# Designing a nanobody against a TfoX family protein

Our target is a bacterial TfoX family protein, possibly a single domain of it: MLTPEAVERLLATLNAARPVASRKMFGGVGLYCDGAFFGVIDDDLLYLKSDAETDPTYDGEDAAPWVLPQGPMPYRQIVPAILADSEKLGERIDMAVEIWRRKNAKKKPRQGK

Our starting nanobody, numbered sequentially rather than by an antibody scheme: QVQLQESGGGLVQAGGSLRLSCAASERISSNFMTGWFRQGPGKEREFAAAIYPALEDDYYADSVKGRFTISRDNDKNTVYLQMNSLKPDDTAVYYCAAQYAYYNEDTGRKEFYFYWGQGTQVTVSS

This is the structural model for those sequences.
């Protein structure tokens, strides 16, 4: 479920922490910071990229994974306490952006053959 | 309707490698998640790997991480699964899938729909 008012509120909250662009995605809203995809809004909840390095932080607050029919995705919910803390939210955005940057730091040119 | 056709399956010894291909009959939107599922003997179909081109991102089931690599050639409308260090437990029919979600206006819920290929058999002998 995507409620326009909830999405607008989440985007305002995100932008108070970091400059965030959004795009409608298949079944949700995709989130970008400095051109790096870092998270999604789905079912009126915010999920940010996470990996083995950052999962312990989310485990410590029982943040739920983003679950699709194929199973849990490497994204974790931003719980209400973090949403209410702009400094911590910004740190979570930075963590998610760094995951994207690390995966793309060695990306080969995308030119066709 | 998009149609998906897998190829590249076969018999291989444990420790070996195979590369699967999934050719799409037409360009699949970058908003679709395209990937591979597998179904072993007497088991449910399970997720293996997926790519989401708009995100330049790929996802793997824990059971294949580090051994399987998904990639895409947009010019050929083809998705590949490179499978290394194969184990007998990897024996399965591998299905290519394109995942579509739509918004059910009656329930207000997102529903998922998959386009499936016909499958290609991978058999890993011990």
């Amino acid at each position: 479920m995507l409620t326009p008012e909830a999405v607008e509120r989440l985007l305002a909250t995100l932008n108070a922490a970091r400059p965030v662009a959004s795009r409608k995605m298949f079944g949700g809203v995709g989130l970008y910071c400095d051109g790096a995809f870092f998270g999604v809004i789905d079912d009126d909840l915010l999920y940010l990229k996470s990996d083995a390095e950052t999962d312990p932080t989310y485990d410590g607050e029982d943040a739920a994974p983003w679950v699709l029919p194929q199973g849990p995705m490497p994204y974790r919910q931003i719980v209400p306490a973090i949403l209410a803390d702009s400094e911590k939210l910004g740190e979570r955005i930075d963590m998610a952006v760094e995951i994207w940057r690390r995966k793309n730091a060695k990306k080969k040119p995308r030119q066709g053959k | 309707q998009v149609q998906l056709q897998e190829s590249g399956g076969g018999l291989v010894q444990a420790g070996g490698s195979l590369r699967l291909s999934c050719a799409a009959s037409e360009r699949i939107s970058s908003n679709f998640m395209t990937g591979w599922f597998r179904q072993g003997p007497g088991k449910e179909r399970e997720f293996a790997a997926a790519i989401y081109p708009a995100l330049e991102d790929d996802y793997y089931a824990d059971s294949v991480k580090g051994r399987f690599t998904i990639s895409r050639d947009n010019d050929k409308n083809t998705v590949y699964l490179q499978m290394n260090s194969l184990k007998p437990d990897d024996t399965a029919v591998y299905y290519c899938a394109a995942q579509y979600a739509y918004y059910n206006e009656d329930t207000g819920r997102k529903e998922f729909y998959f386009y499936w290929g016909q499958g290609t058999q991978v058999t890993v002998s011990s």

All the structures and binding outcomes here are computed predictions, not measurements.

## Candidate 1

We begin in the binder's CDR2, with Glu56 to Arg and Asp57 to Glu. Glu56 only grazes the target's Trp100, Asn104 and Lys107, while Asp57 forms salt bridges with its Lys49 and Lys103.

This candidate scores below the starting design, which remains our incumbent. No reliable binding pose emerges, so we can only infer a reason: arginine brings positive charge toward lysines, and the longer glutamate may misplace a useful negative charge.

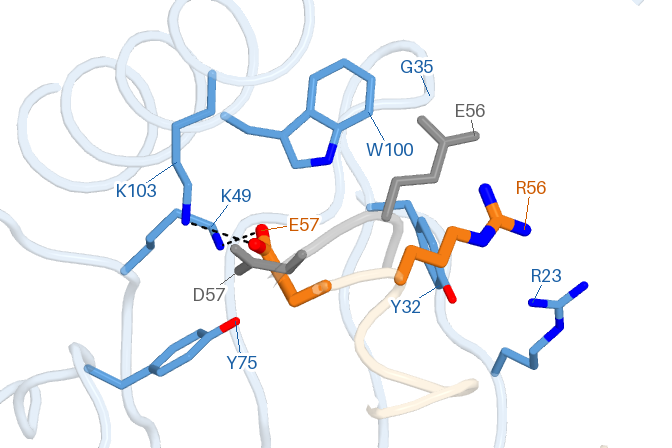
Glu56 to Arg and Asp57 to Glu near target Lys49, Trp100 and Lys103, with old side chains gray, new ones orange and target residues blue. Only one of the repeated predictions is pictured each time, with dashes for its possible hydrogen bonds; the text goes by what most predictions agree on, which may be fewer bonds.

## Candidate 2

Next come Tyr52 to Trp in CDR2 and Lys110 to Asn in CDR3. Tyr52 rests against target Met25. Lys110 lies against target Gly27, hydrogen bonds to its backbone and pairs with target Asp42.

Predicted affinity is lower, and the binder's placement becomes uncertain. Short, neutral asparagine cannot keep that salt bridge, and tryptophan may be too bulky. Either could account for the loss.

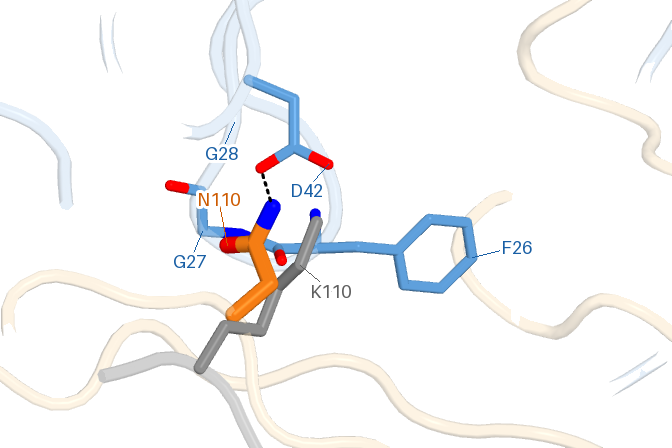
Lys110 to Asn beside target Phe26, Gly27 and Asp42.

## Candidate 3

Now take a single change in CDR1, Met33 to Pro. The methionine just brushes target Leu68 and Gln70.

The proline version scores below the incumbent and has no dependable pose. Such faint contacts hardly explain that. Proline restricts the backbone and removes an amide hydrogen, so perhaps it disturbs the loop itself.

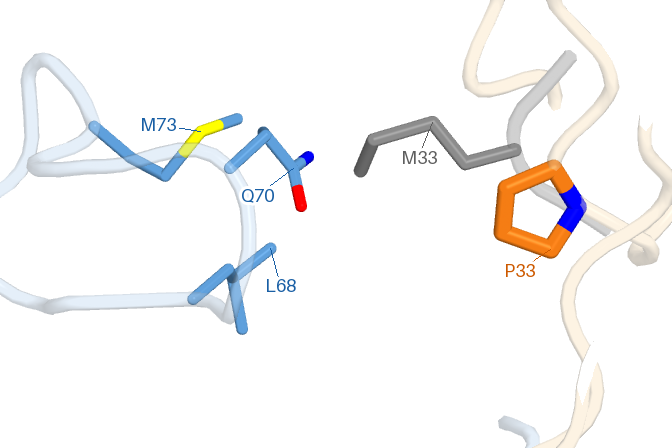
Met33 to Pro near target Leu68, Gln70 and Met73.

## Candidate 4

In CDR3 we have Phe112 to Gln and Phe114 to Arg. Both rings sit against target Pro69, and Phe112 also meets target Leu68.

Together the changes lower predicted affinity, leaving no trustworthy picture of the complex. Leucine and proline present a greasy surface, which two polar side chains probably cover less well than two rings.

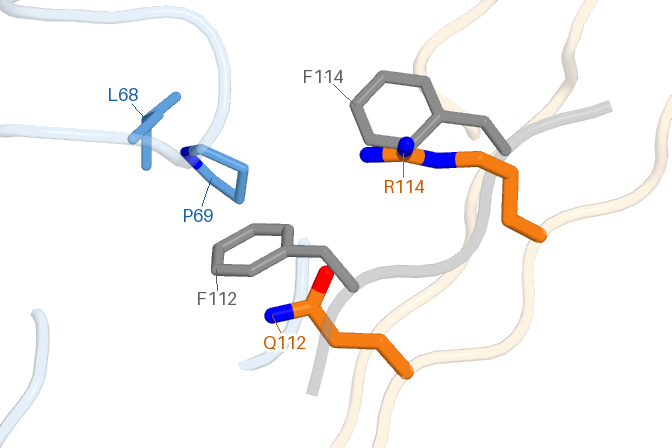
Phe112 to Gln and Phe114 to Arg, with target Leu68 and Pro69.

## Candidate 5

Staying in CDR3, consider Tyr100 to Leu and Gly108 to Ile. The tyrosine leans on target Phe26, and the glycine is just within reach of target Met1.

This pair scores below the incumbent, and its pose is unresolved. Leucine gives up contact between aromatic rings, while isoleucine may strain a loop that needs glycine's flexibility. We cannot separate the two effects.

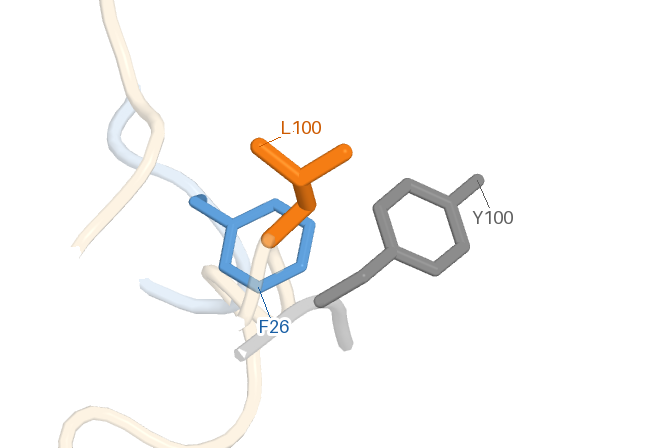
Tyr100 to Leu beside target Phe26, with the variant laid onto the earlier design's pose.

## Candidate 6

What about Met33 to Ile with Gln99 to Asp? Met33 skims target Leu68 and Gln70, and Gln99, in CDR3, hydrogen bonds to that same Gln70.

Predicted affinity comes out lower, with no clear pose to inspect. Aspartate is shorter than glutamine and may fail to reach its partner, though the branched isoleucine could contribute too.

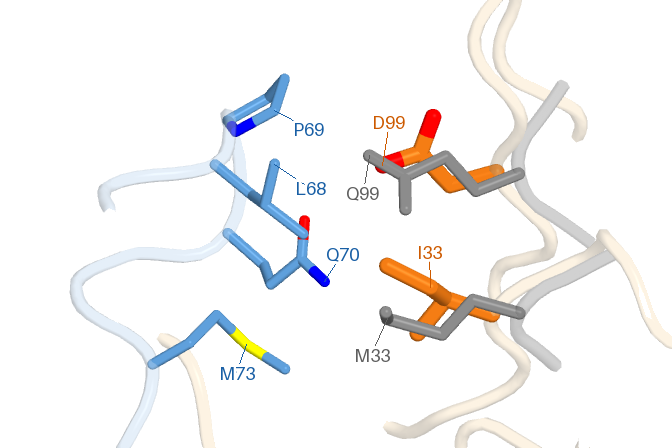
Met33 to Ile and Gln99 to Asp near target Leu68, Pro69 and Gln70.

## Candidate 7

Here two binder tyrosines change: Tyr52 to Arg and Tyr100 to Ser. They contact the target's Met25 and Phe26, respectively.

The result scores below the incumbent and cannot be placed with confidence. A plausible reading is that these hydrophobic target residues prefer aromatic partners to a charged chain and a small hydroxyl group.

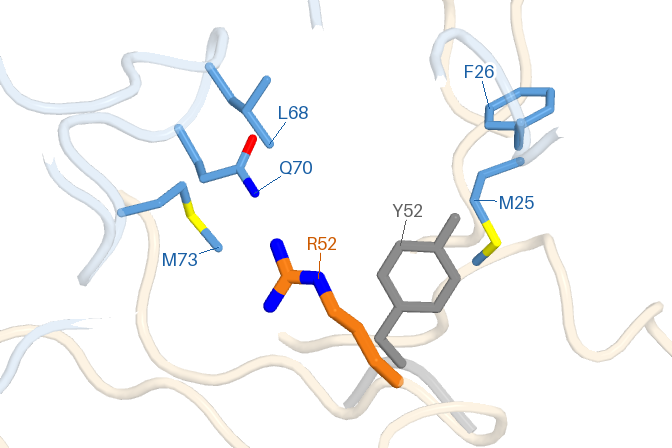
Tyr52 to Arg, overlaid on the earlier design's pose, with target Met25, Phe26, Gln70 and Met73.

## Candidate 8

This candidate combines Gln99 to Ile and Phe112 to Asp. Gln99 supplies the hydrogen bond to target Gln70, and Phe112 covers target Leu68 and Pro69.

We get lower predicted affinity and an uncertain pose, so the starting design stays. Isoleucine's side chain cannot hydrogen bond, and aspartate would put a charge against a nonpolar surface. Both are likely costs.

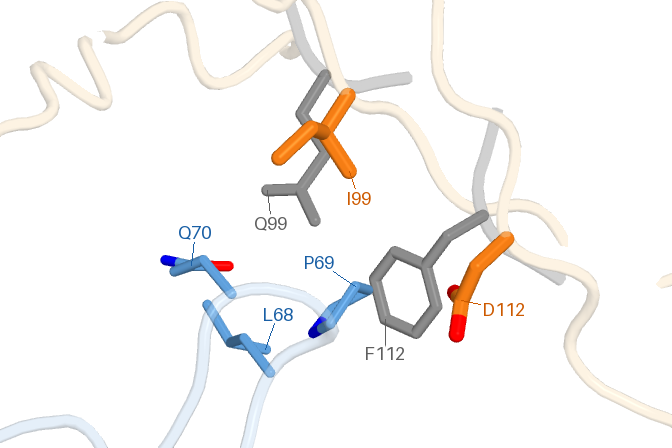
Gln99 to Ile and Phe112 to Asp, with target Leu68, Pro69 and Gln70.

## Candidate 9

Three changes arrive together: Asn31 to Leu in CDR1, and Tyr52 to Phe and Tyr59 to Leu in CDR2. The old residues touch target Phe26, Met25 and Met73, in that order.

Predicted affinity is far higher, and this becomes the incumbent. Phe52 and Leu59 both meet target Met73, with Leu59 also reaching Pro74, while Leu31 only grazes target Phe26. Elsewhere, binder Phe32 gains target Leu68, and binder Ala54 gains target Phe26. The framework's Phe37 and Phe47 leave target Gln70, and binder Asp58 loses its salt bridge to target Lys103. Better hydrophobic packing by the loops may outweigh those losses, but no single change can take the credit.

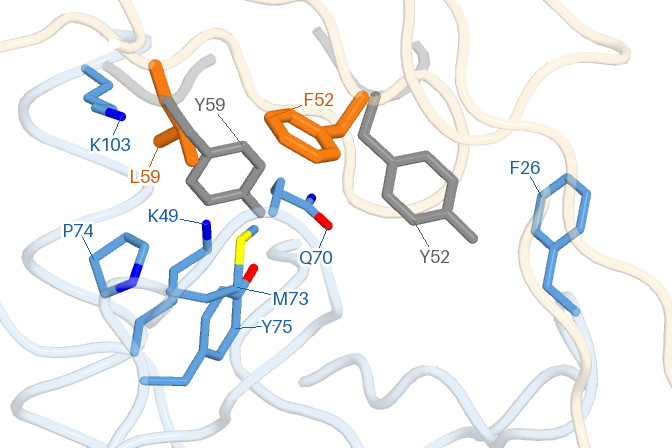
Tyr59 to Leu and Tyr52 to Phe around target Gln70, Met73 and Pro74.

## Candidate 10

On that background we try Phe52 to Trp and Lys110 to Arg. Phe52 contacts target Met73, and Lys110 lies on target Gly27 while pairing with Asp42.

The candidate scores below the incumbent. Trp52 touches target Gln70 and Met73. Arg110 keeps the salt bridge and now rests on target Phe26, hydrogen bonding to its backbone. But binder Gln99 loses its hydrogen bond to target Gln70, possibly because the larger ring crowds that spot.

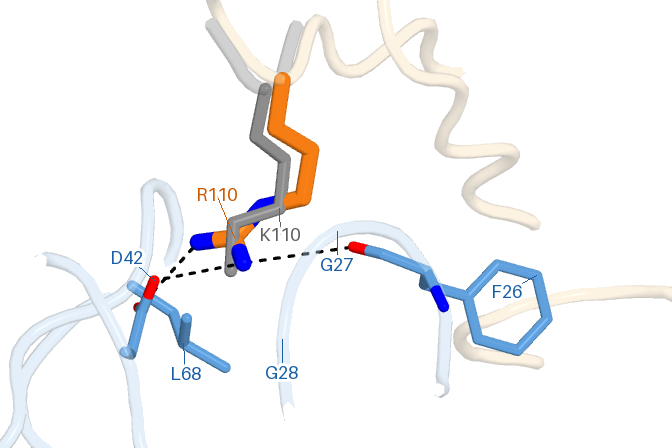
Lys110 to Arg beside target Phe26, Gly27 and Asp42.

## Candidate 11

Now add two hydroxyl groups, with Phe52 to Tyr and Phe112 to Tyr. In the incumbent, these rings lie against target Met73 and Pro69, respectively.

This one scores above the incumbent, and both changes carry forward. The restored Tyr52 keeps Met73 and hydrogen bonds to target Gln70. Tyr112 covers target Leu68 as well as Pro69, and binder Tyr100 regains target Phe26. The pair seems to preserve the ring packing while adding a polar link.

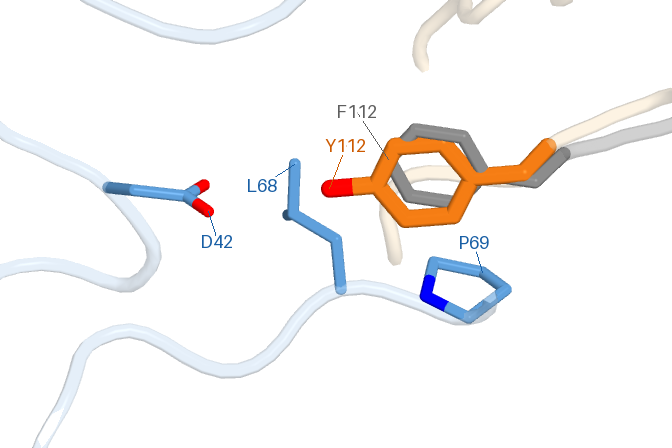
Phe112 to Tyr with target Asp42, Leu68 and Pro69.

## Candidate 12

Back in CDR2, we have Leu55 to Val and Asp57 to Glu. Leu55 nestles among target Met25, Phe37 and Trp66, and Asp57 bridges target Lys49 and Lys103.

Predicted affinity is far lower. Val55 loses Met25, although Glu57 keeps both salt bridges and both new residues hydrogen bond to target Tyr75, the valine through its backbone. The pose shifts, taking binder Leu59 off target Met73 and Pro74, where Glu57 now lies. Side chain length appears to matter here even when the chemistry is conserved.

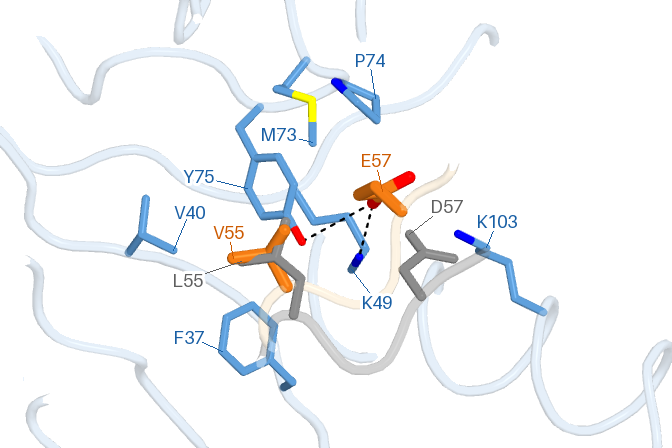
Leu55 to Val and Asp57 to Glu among target Phe37, Lys49, Tyr75 and Lys103.

## Candidate 13

Next are Leu31 to Ala, Phe32 to Ile and Tyr52 to His. Leu31 brushes target Phe26, Phe32 contacts target Phe26 and Leu68, and Tyr52 engages target Gln70 and Met73.

The trio scores far below the incumbent, with no credible pose. All three side chains shrink, which probably leaves gaps in the packing, and histidine may not reach Gln70 as tyrosine does.

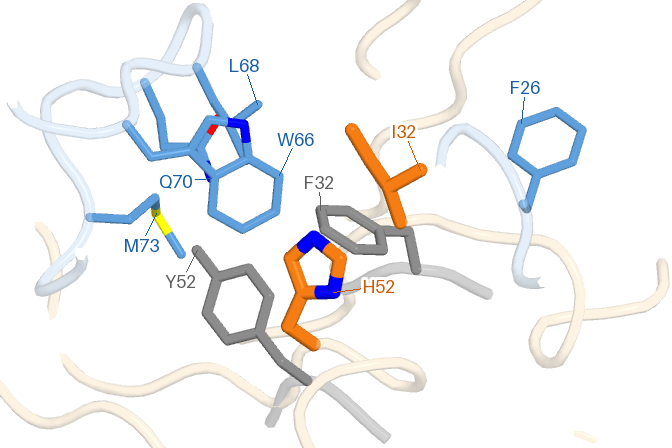
Tyr52 to His and Phe32 to Ile near target Phe26, Leu68, Gln70 and Met73.

## Candidate 14

Consider Leu31 to Asn, Phe32 to Tyr and Gly108 to Leu. Phe32 sits against target Phe26 and Leu68, whereas Leu31 and Gly108 make only glancing contact with target Phe26 and Met1, respectively.

Here predicted affinity is much lower. In a shifted pose, Asn31 meets target Met25 and Phe26, but Tyr32 merely skims Phe26, and Leu108 still hardly reaches Met1. Binder Ala54 and Phe114 lose target Phe26 and Gln70, respectively. Disrupted packing at position 32 is one suspect among the three changes.

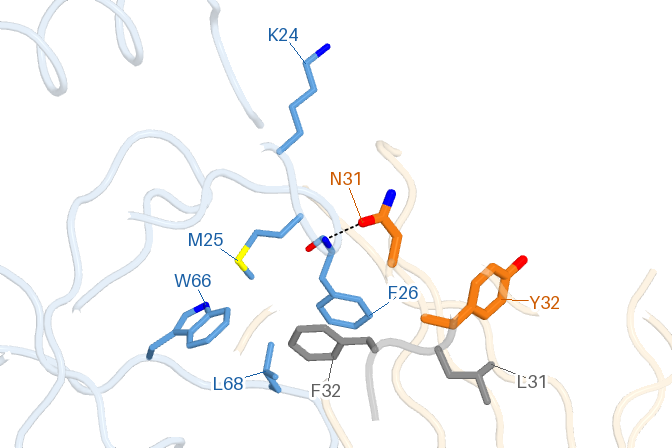
Phe32 to Tyr and Leu31 to Asn beside target Met25, Phe26 and Leu68.

## Candidate 15

This time the changes are Asp57 to Thr and Tyr112 to His. The aspartate pairs with target Lys49 and Lys103, and the tyrosine covers target Leu68 and Pro69.

The candidate scores far below the incumbent. Thr57 touches target Pro74 and hydrogen bonds to Tyr75, but both salt bridges are gone. His112 finds no lasting contact, and binder Leu59 leaves target Met73 and Pro74. We have probably weakened two anchors at once.

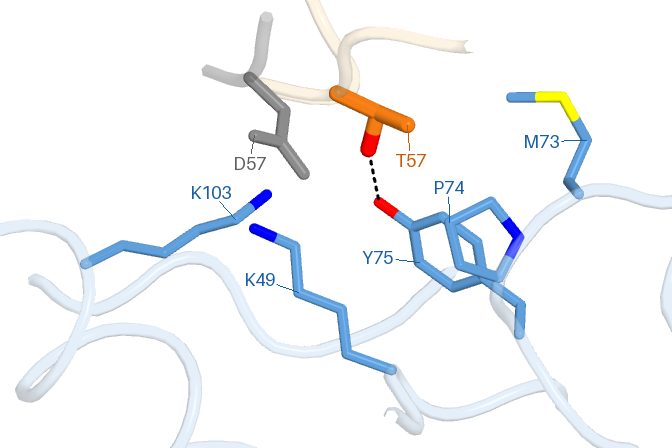
Asp57 to Thr with target Lys49, Pro74, Tyr75 and Lys103.

## Candidate 16

Take one change in CDR3, Tyr103 to Arg. In the incumbent, this tyrosine rests on target Met1.

Predicted affinity is higher, giving us a new incumbent. Arg103 lies along target Met1, Leu2 and Gly27, hydrogen bonds to the Gly27 backbone, and forms salt bridges with target Asp42 and Asp43. Binder Leu55 also picks up target Tyr75. Arginine likely suits this site because its long stem preserves packing while its charged tip reaches the acidic pair.

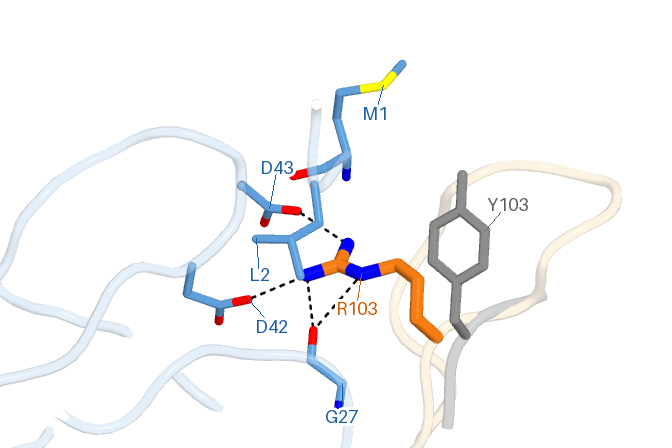
Tyr103 to Arg among target Met1, Leu2, Gly27, Asp42 and Asp43.

## Candidate 17

Now we try Phe32 to Tyr by itself. The binder's phenylalanine contacts target Phe26 and Leu68.

It scores below the incumbent, so phenylalanine stays. Tyr32 keeps both partners, and its own contacts do not explain the result. Binder Lys110 gains a hydrogen bond to the target's Phe26 backbone, but binder Leu55 and Ala101 lose target Tyr75 and Phe26, respectively. Accommodating the hydroxyl may unsettle packing elsewhere.

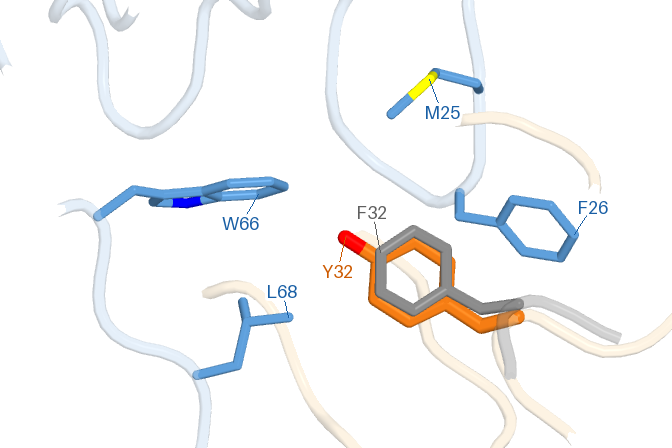
Phe32 to Tyr near target Met25, Phe26, Trp66 and Leu68.

## What this target wants

The best design is candidate 16: QVQLQESGGGLVQAGGSLRLSCAASERISSLFMTGWFRQGPGKEREFAAAIYPALEDDLYADSVKGRFTISRDNDKNTVYLQMNSLKPDDTAVYYCAAQYAYRNEDTGRKEYYFYWGQGTQVTVSS

It carries Asn31 to Leu, Tyr59 to Leu, Tyr103 to Arg and Phe112 to Tyr. Its predicted affinity is far higher than the starting design's, and its interface is modelled with confidence.

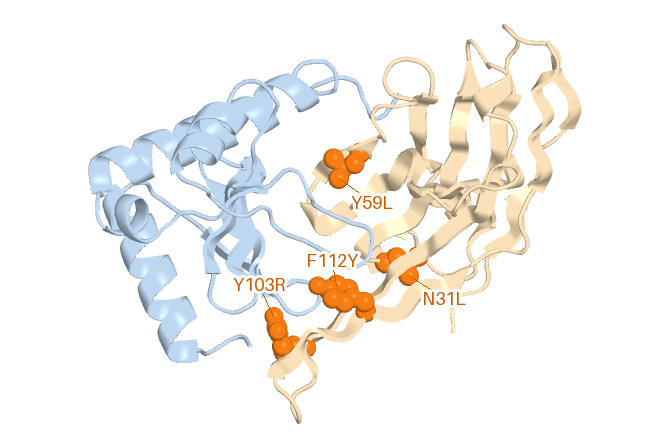
The whole final complex, with the target pale blue, the binder pale orange and side chains that differ from the start as orange spheres.

The predictions favor close packing over the target's hydrophobic surface. Binder Phe32, Ala54, Tyr100 and Ala101 gather around target Phe26, and aromatic rings at binder positions 112 and 114 cover the target's Leu68 to Gln70 stretch. Binder Leu55 fits against target Met25, Phe37, Trp66 and Tyr75, and binder Leu59 against target Met73 and Pro74. The binder's Tyr52 and Gln99 add hydrogen bonds to target Gln70.

They also favor matching charges at two sites: a short acid at binder position 57 for target Lys49 and Lys103, and long basic side chains, binder Arg103 and Lys110, for the target's Asp42 and Asp43 patch.

The clearest things to avoid in the binder are proline at 33 and tyrosine at 32, each of which lowers predicted affinity alone. With less certainty, because the changes come in combinations, the predictions disfavor tryptophan, arginine or histidine at 52, shortening Leu55, lengthening or neutralizing Asp57, replacing Gln99, Gly108 or Lys110, and giving up the six-membered rings at 32, 100, 112 and 114.